# Designing a minibinder for a Rhodobacterales cupin

The target was a cupin type-2 domain-containing protein from Rhodobacterales.

Target sequence: MGGAAMIVDPGLAPVENRDGVSTLRLSVAGGLTQFGAYVETLAAGARSSDRHWHSAEDELVLVLSGTPVRVENSEAPPHPGDRLCWPSGQSTGHQLQNRSGAEVVYLTLGTRLPRDIIHHPDHDLITHKDGAARRYTYADGRPRSAGERK

Starting binder sequence: DDDEFLSAFDAIDENGKFLPRSEIDDLLQDAIAAYADDPKAEKKMRKALINGDFDKLKDIYKSR

Co-folded model of the target and the binder:
């Protein structure tokens, strides 16, 4: 008795954000703390978050529907496949794009660690994660005023 | 004077278009977890996050 799984409400729907991406926050709804799990839907022409990579955290994407294009630091053609893994430290940065006329749906998983460095190469921005604290710098290490007002 | 919860919203205001949604959610989850001593407020904040309602999340925090 008791100790049943936390059941995510089957009526919970994805929430649209402003870039044609809708997100179902499974891990938050399910009370998971050691990794994030999201189902994201890319409308035709939409893109996932801008290219980024993690020094410590792993990421996985499993495409559930449609055919996204994987974009990394490359003129090379997108790689095929619907099972994508980006181990920590893989420094190319990555983004998914929906260049088709149909929706793309994917599950994305990312580990949550107490310390990580997240690199945003298109924005000259580095996020330094330490527990609940976040510090932002330019790629060269100079402080960046991200998150301060005034 | 470093209120990490309010600082999360400053970061979103200043840099949210650059940050992955998962990083914004991760930041907010860490901030919400700091309210383990008020389970009723924590539950409301978590529901607001699930629904992507960041303004409501901030309002719940300020009304404690």
């Amino acid at each position: 008795m008791g100790g049943a799984a936390m059941i995510v409400d089957p009526g919970l729907a994805p929430v649209e954000n402003r870039d044609g991406v809708s997100t179902l926050r499974l891990s938050v709804a399910g009370g998971l703390t050691q990794f994030g799990a999201y189902v994201e839907t890319l409308a035709a022409g939409a893109r996932s978050s801008d290219r980024h990579w993690h020094s410590a955290e792993d990421e996985l994407v499993l495409v559930l529907s449609g055919t996204p294009v994987r974009v990394e630091n490359s003129e090379a053609p997108p790689h095929p496949g619907d099972r994508l893994c980006w181990p920590s430290g893989q420094s190319t940065g990555h983004q998914l794009q929906n260049r088709s006329g149909a929706e793309v749906v994917y599950l994305t998983l990312g580990t949550r660690l107490p310390r990580d460095i997240i690199h945003h190469p298109d924005h000259d921005l580095i996020t330094h994660k330490d527990g609940a604290a976040r510090r932002y710098t330019y790629a060269d290490g100079r402080p960046r005023s991200a998150g301060e007002r005034k | 004077d470093d209120d990490e919860f309010l600082s999360a919203f400053d970061a979103i205001d200043e840099n949210g278009k650059f940050l992955p949604r998962s990083e914004i959610d991760d930041l907010l989850q860490d901030a919400i977890a700091a309210y383990a001593d008020d389970p009723k407020a924590e539950k409301k904040m978590r529901k607001a996050l699930i629904n992507g309602d960041f303004d409501k999340l901030k309002d719940i925090y300020k009304s404690r």

Every structure and every effect on binding described here came from computation, and none was measured.

## Helix 2 and its surroundings

Our first round made the replacement S22G in the binder, and predicted affinity fell. Ser22, in helix 2, only grazed target Tyr38, as did the glycine, so that contact explained little. Perhaps the flexible glycine supported the helix less well. The starting design remained the baseline.

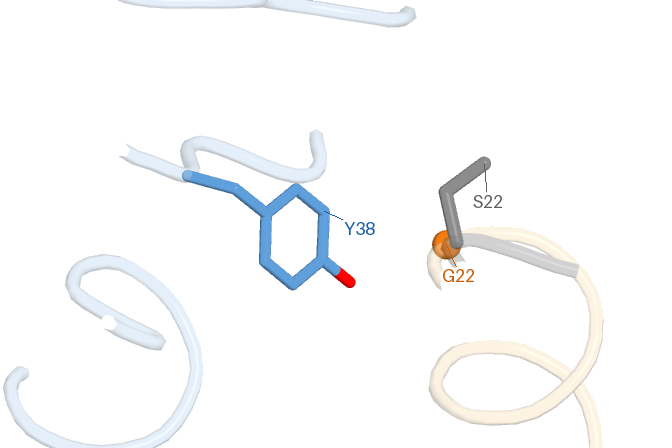
S22G beside target Tyr38, with the old side chain gray, the new one orange and target residues blue. These views use one predicted model apiece and draw its polar contacts as dashes; the text counts only contacts that most of the models share.

Round two combined D10R/E14G/P20S/A41L, and predicted binding was about the same. In the loop before helix 2, Pro20 had rested against target Ser49, His52 and His120, whereas serine kept only His52. New hydrogen bonds from elsewhere in the binder to target His120 and Thr127 may have compensated. The other replaced positions made little or no contact, and the set was not kept.

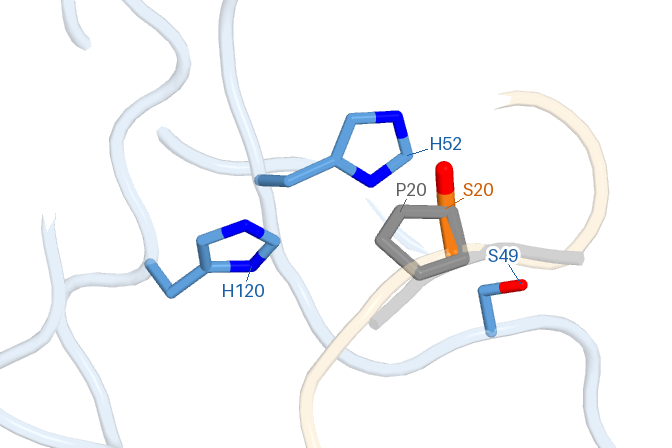
P20S with target Ser49, His52 and His120.

With D30E, in round three, predicted binding was weaker. Binder Asp30 had formed salt bridges from helix 2 to target Arg112 and Arg134. Glutamate still touched target Ala132 but lost those bridges. Since the charge was unchanged, the likely problem was the extra methylene group, which would shift the carboxylate. Asp30 stayed.

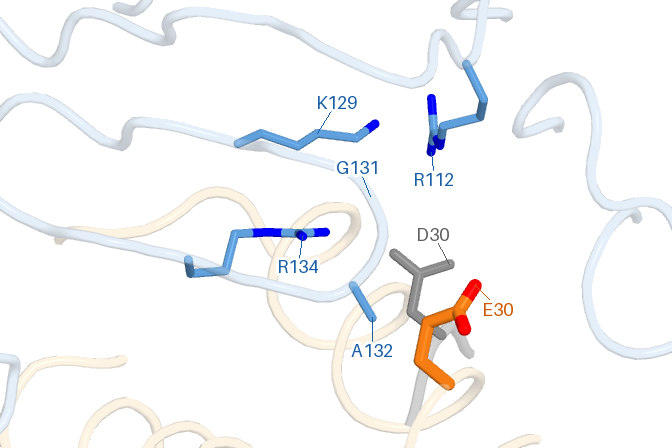
D30E among target Arg112, Lys129, Ala132 and Arg134.

Round four brought D10M/L27V/I50Y/F54A, and predicted affinity fell sharply. In the baseline, Leu27 lay against target Arg134, and Ile50 against target Leu12, Val28 and Ala29. Binder Phe54 only brushed the target, and Asp10 had no lasting contact. The variant could not be placed reliably, and it was dropped with no single replacement identifiable as the cause.

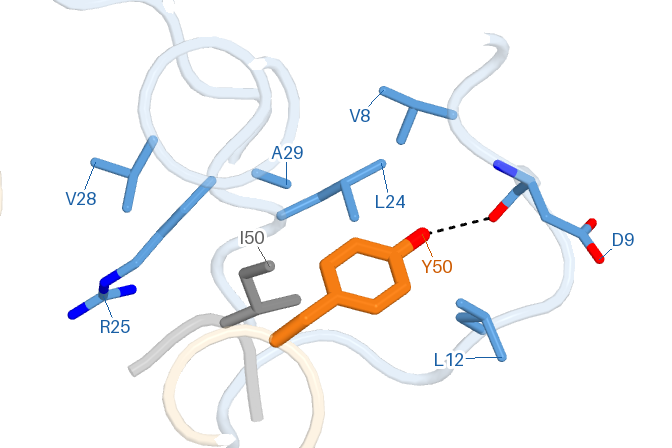
I50Y near target Leu12, Arg25, Val28 and Ala29.

## Along helix 1

In round five, S7H left predicted affinity essentially level. Neither serine nor histidine engaged the target steadily. Farther along, binder Glu23 gained hydrogen bonds to target His120 and Thr127, while binder Arg21 lost a backbone hydrogen bond to target Ser49. The baseline kept its serine.

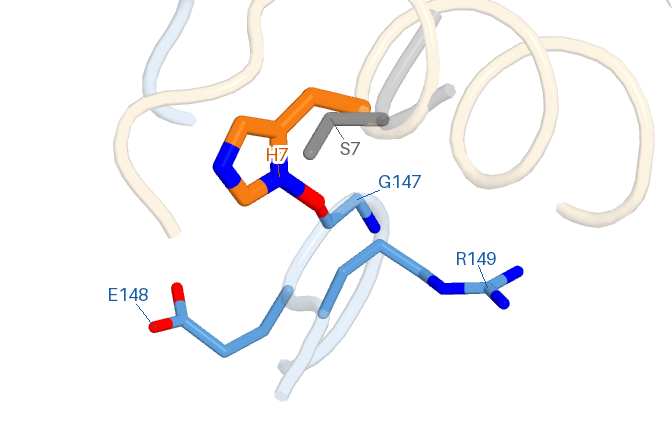
S7H with target Gly147, Glu148 and Arg149.

F18E, the sixth round, was expected to hurt binding badly. The binder's Phe18 ring had leaned on target His123, and with glutamate there was no trustworthy bound arrangement to inspect. Exchanging a nonpolar surface for a charge that prefers water plausibly undermined that packing, and the change was discarded.

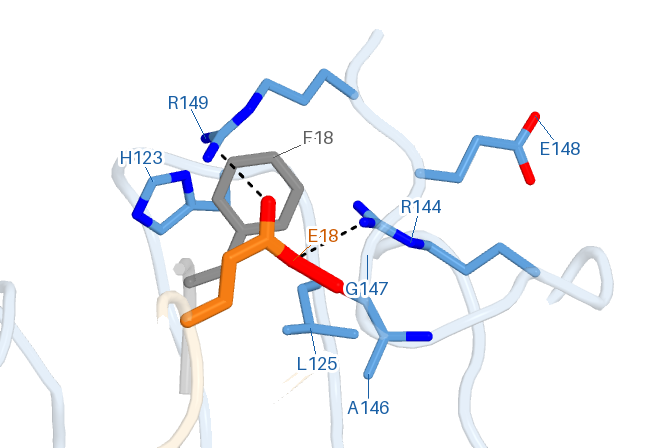
F18E near target His123, Leu125 and Arg144.

## Facing target Arg25 and Arg134

Round seven tried D25V, and predicted affinity decreased. Binder Asp25 had packed against target Arg25 and Tyr38 and formed a salt bridge with the arginine. Valine preserved the packing but could not pair with the charge. A new hydrogen bond from binder Gln29 to the backbone of target Leu32 apparently did not cover the loss, so Asp25 stayed.

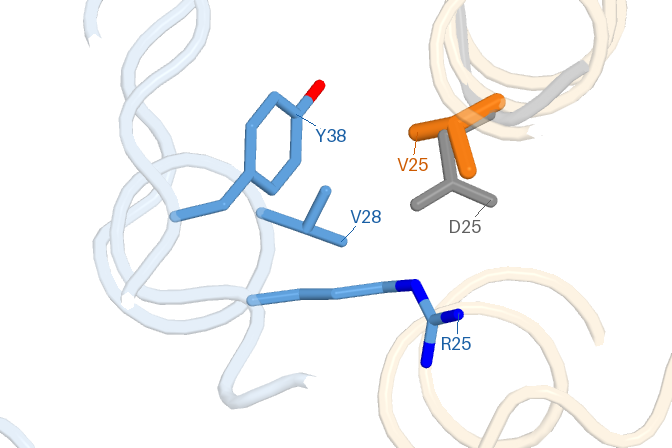
D25V beside target Arg25, Val28 and Tyr38.

After R21P, in round eight, predicted binding was far weaker. At the start of helix 2, Arg21 had touched target Asn17 and made a backbone hydrogen bond to target Ser49, despite sitting near the like charge of target Arg25. Proline lacks both the long side chain and the backbone amide hydrogen. Either loss could have mattered, but the rejected variant gave no dependable complex to check.

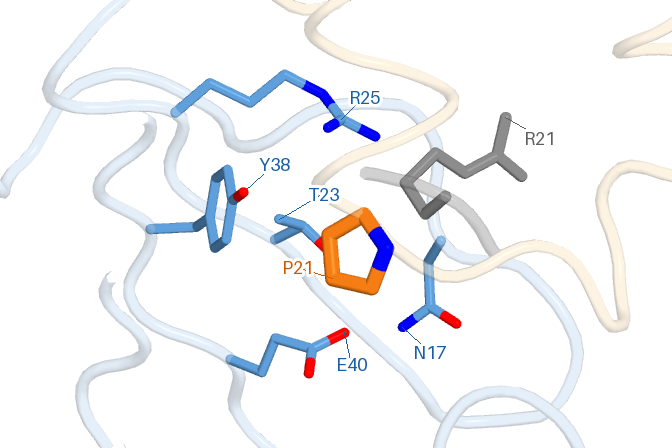
R21P near target Asn17, Thr23 and Arg25.

Round nine was G52M, and predicted affinity was much lower. Gly52, in the loop after binder helix 3, had just skimmed target Val15 and Arg25. Methionine may have been too bulky, or the turn may have needed glycine's backbone freedom. The variant's placement was too uncertain to tell, and glycine was retained.

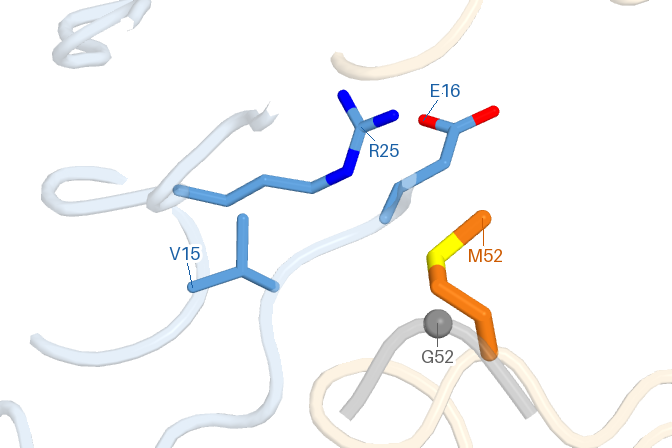
G52M with target Val15, Glu16 and Arg25.

In round ten, L27D caused a large decrease in predicted affinity. Binder Leu27 had lain against target Arg134, and you might expect an acid to suit that neighbor. But arginine also offers a hydrocarbon stem for packing, which a short, charged aspartate would cover poorly. No reliable complex emerged to confirm that reading, and the starting design was still the baseline.

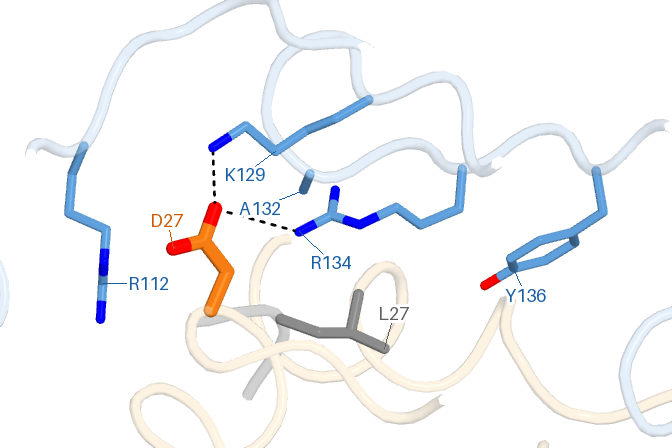
L27D among target Arg112, Lys129, Arg134 and Tyr136.

## Across helices 1 and 2

Round eleven combined I12V/N15F/F18L/S22R, and predicted affinity rose. Where binder Ser22 had hardly reached the target, Arg22 formed salt bridges with target Glu57 and Glu59. It also packed against the target's Tyr38, Glu59 and Gly110, and hydrogen bonded to its His54 and the backbone of its Thr111. A long, positive side chain seemed well matched to this acidic site.

In helix 1, Asn15 had touched target Ala146, whereas Phe15 spread against target Leu125, Tyr136 and Arg144. Binder Leu18 kept the contact with target His123, and Val12, like the isoleucine before it, had no steady partner. Arg22 and Phe15 were plausible contributors, but neither was tested alone. All four replacements entered the baseline.

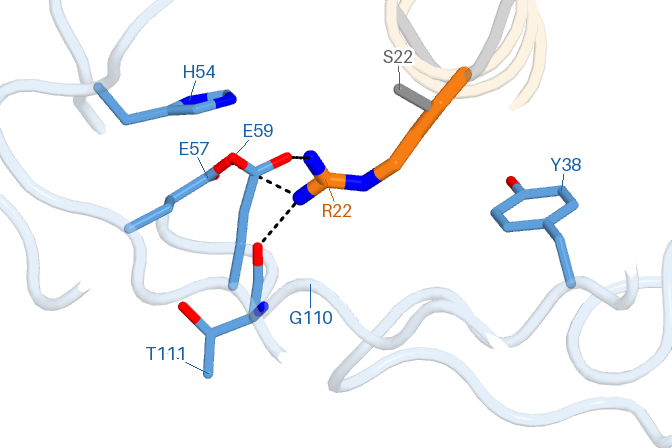
S22R with target Tyr38, His54, Glu57, Glu59, Gly110 and Thr111.

Against that new baseline, E14G lowered predicted affinity in round twelve. Binder Glu14 now rested on target Ala146, which glycine scarcely reached. The same replacement had been part of the neutral set in round two, when Glu14 had less contact to lose. Reduced packing or a looser helix could explain the cost here, and Glu14 stayed.

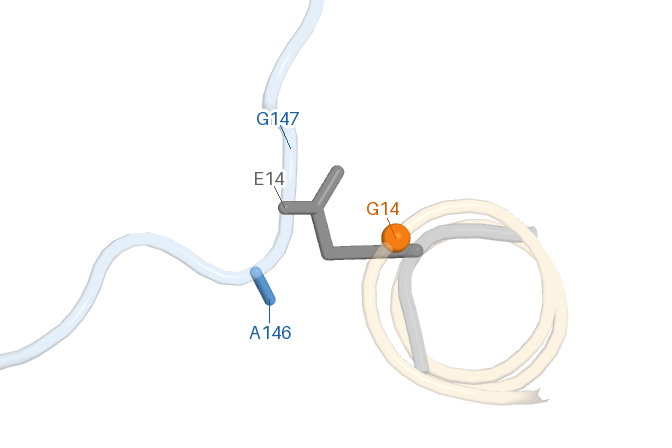
E14G beside target Ala146 and Gly147.

Round thirteen introduced K17D/R21V/D25I/Q29D, and predicted binding was far weaker. Each original binder residue had a partner. Lys17 made a backbone hydrogen bond to target Arg18, Arg21 touched target Asn17, and Asp25 paired with target Arg25. Gln29 packed against target Val28 and Arg112 and hydrogen bonded to target Tyr38. The result echoed the earlier losses at positions 21 and 25, but with no credible bound model, the blame could not be divided. The set was dropped.

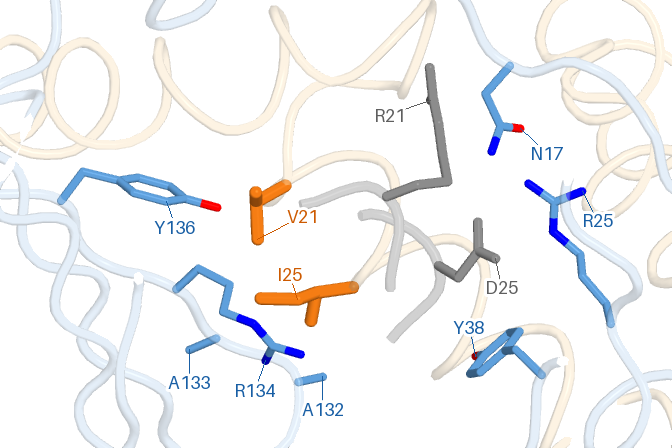
R21V and D25I, with the variant laid onto the earlier design's pose, shown with target residues including Asn17, Arg25 and Tyr38.

## Helix 3 and neighboring helix 2

With A41L, in round fourteen, predicted affinity increased. Neither alanine nor leucine at this helix 3 position made steady contact with the target, so the contacts did not explain the gain. Leucine might have steadied the binder's own fold, an effect that its companions in round two could have masked. Leu41 joined the baseline.

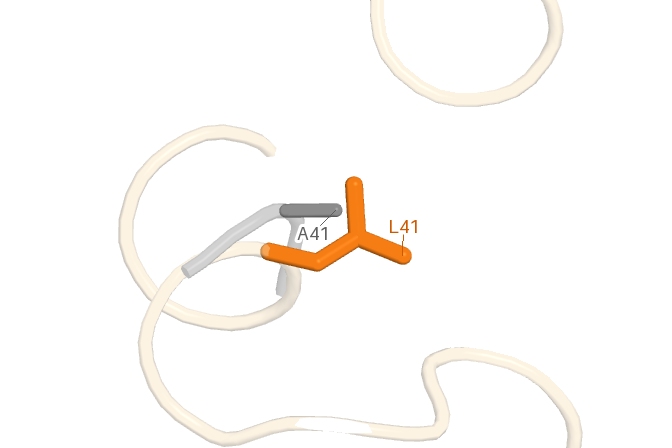
A41L, with no target residue close enough to be drawn.

Round fifteen, I50R, made no appreciable difference to predicted binding. Arginine kept isoleucine's packing against target Leu12 and Ala29 but gave up Val28, and binder Gln29 lost its hydrogen bond to target Tyr38. Arginine's hydrocarbon stem may have stood in for isoleucine on this nonpolar patch. The baseline retained Ile50.

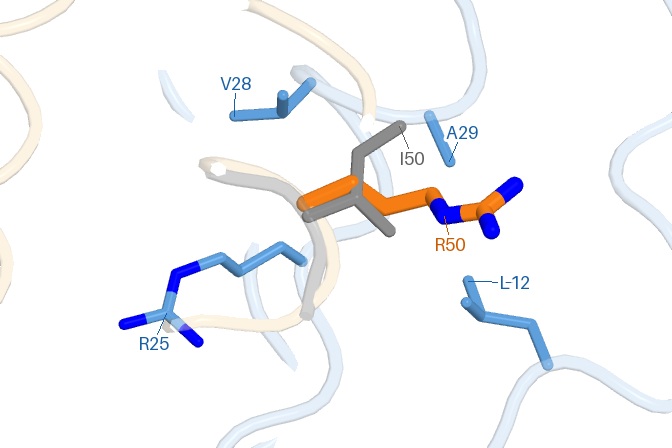
I50R near target Leu12, Arg25, Val28 and Ala29.

L27A, in round sixteen, was expected to hurt binding. Alanine still touched target Arg134, as leucine had, but nearby binder Asp30 lost a salt bridge to target Lys129. Leucine's bulk may have helped seat this stretch of helix 2, which would also fit the poor results with aspartate and with the set containing valine. Leu27 stayed.

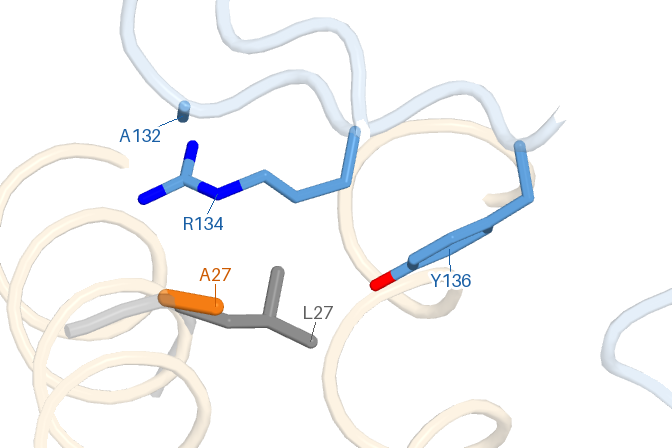
L27A with target Ala132, Arg134 and Tyr136.

## The whole interface

The best design overall came from round fourteen and carried I12V/N15F/F18L/S22R/A41L. Its predicted affinity was far higher than that of the starting design, and its interface was modelled with confidence.

Final binder sequence: DDDEFLSAFDAVDEFGKLLPRREIDDLLQDAIAAYADDPKLEKKMRKALINGDFDKLKDIYKSR

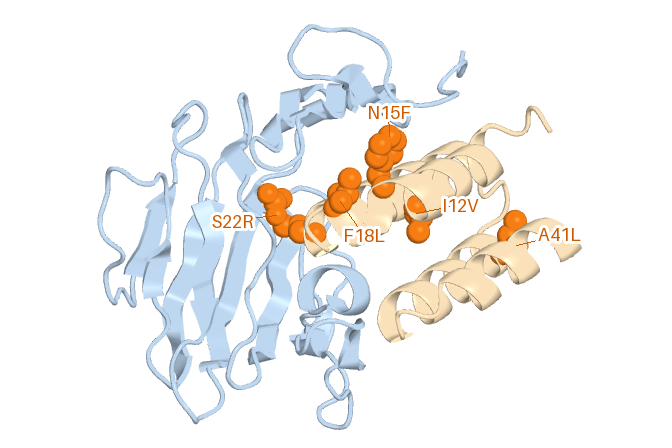
The final complex, with the target pale blue, the binder pale orange and the side chains that differ from the start as orange spheres.

So what did this target want from a binder? The predictions favored a helix 2 whose charges complemented their surroundings: Arg22 reaching target Glu57 and Glu59, Asp25 facing target Arg25, and Asp26 and Asp30 meeting target Arg112, Lys129 and Arg134. Around these, they favored nonpolar packing, with Leu27 on target Arg134, an aromatic Phe15 by target Leu125 and Tyr136, and leucine or phenylalanine at position 18 against target His123. Binder position 50 accepted isoleucine or arginine, and Leu41 was preferred away from the interface.

The predictions argued against placing acids at binder positions 18 and 27, shrinking Leu27, lengthening Asp30 or removing the charge of Asp25. They also favored keeping Arg21 and the loop's Gly52, while keeping glycine out of helical positions 14 and 22.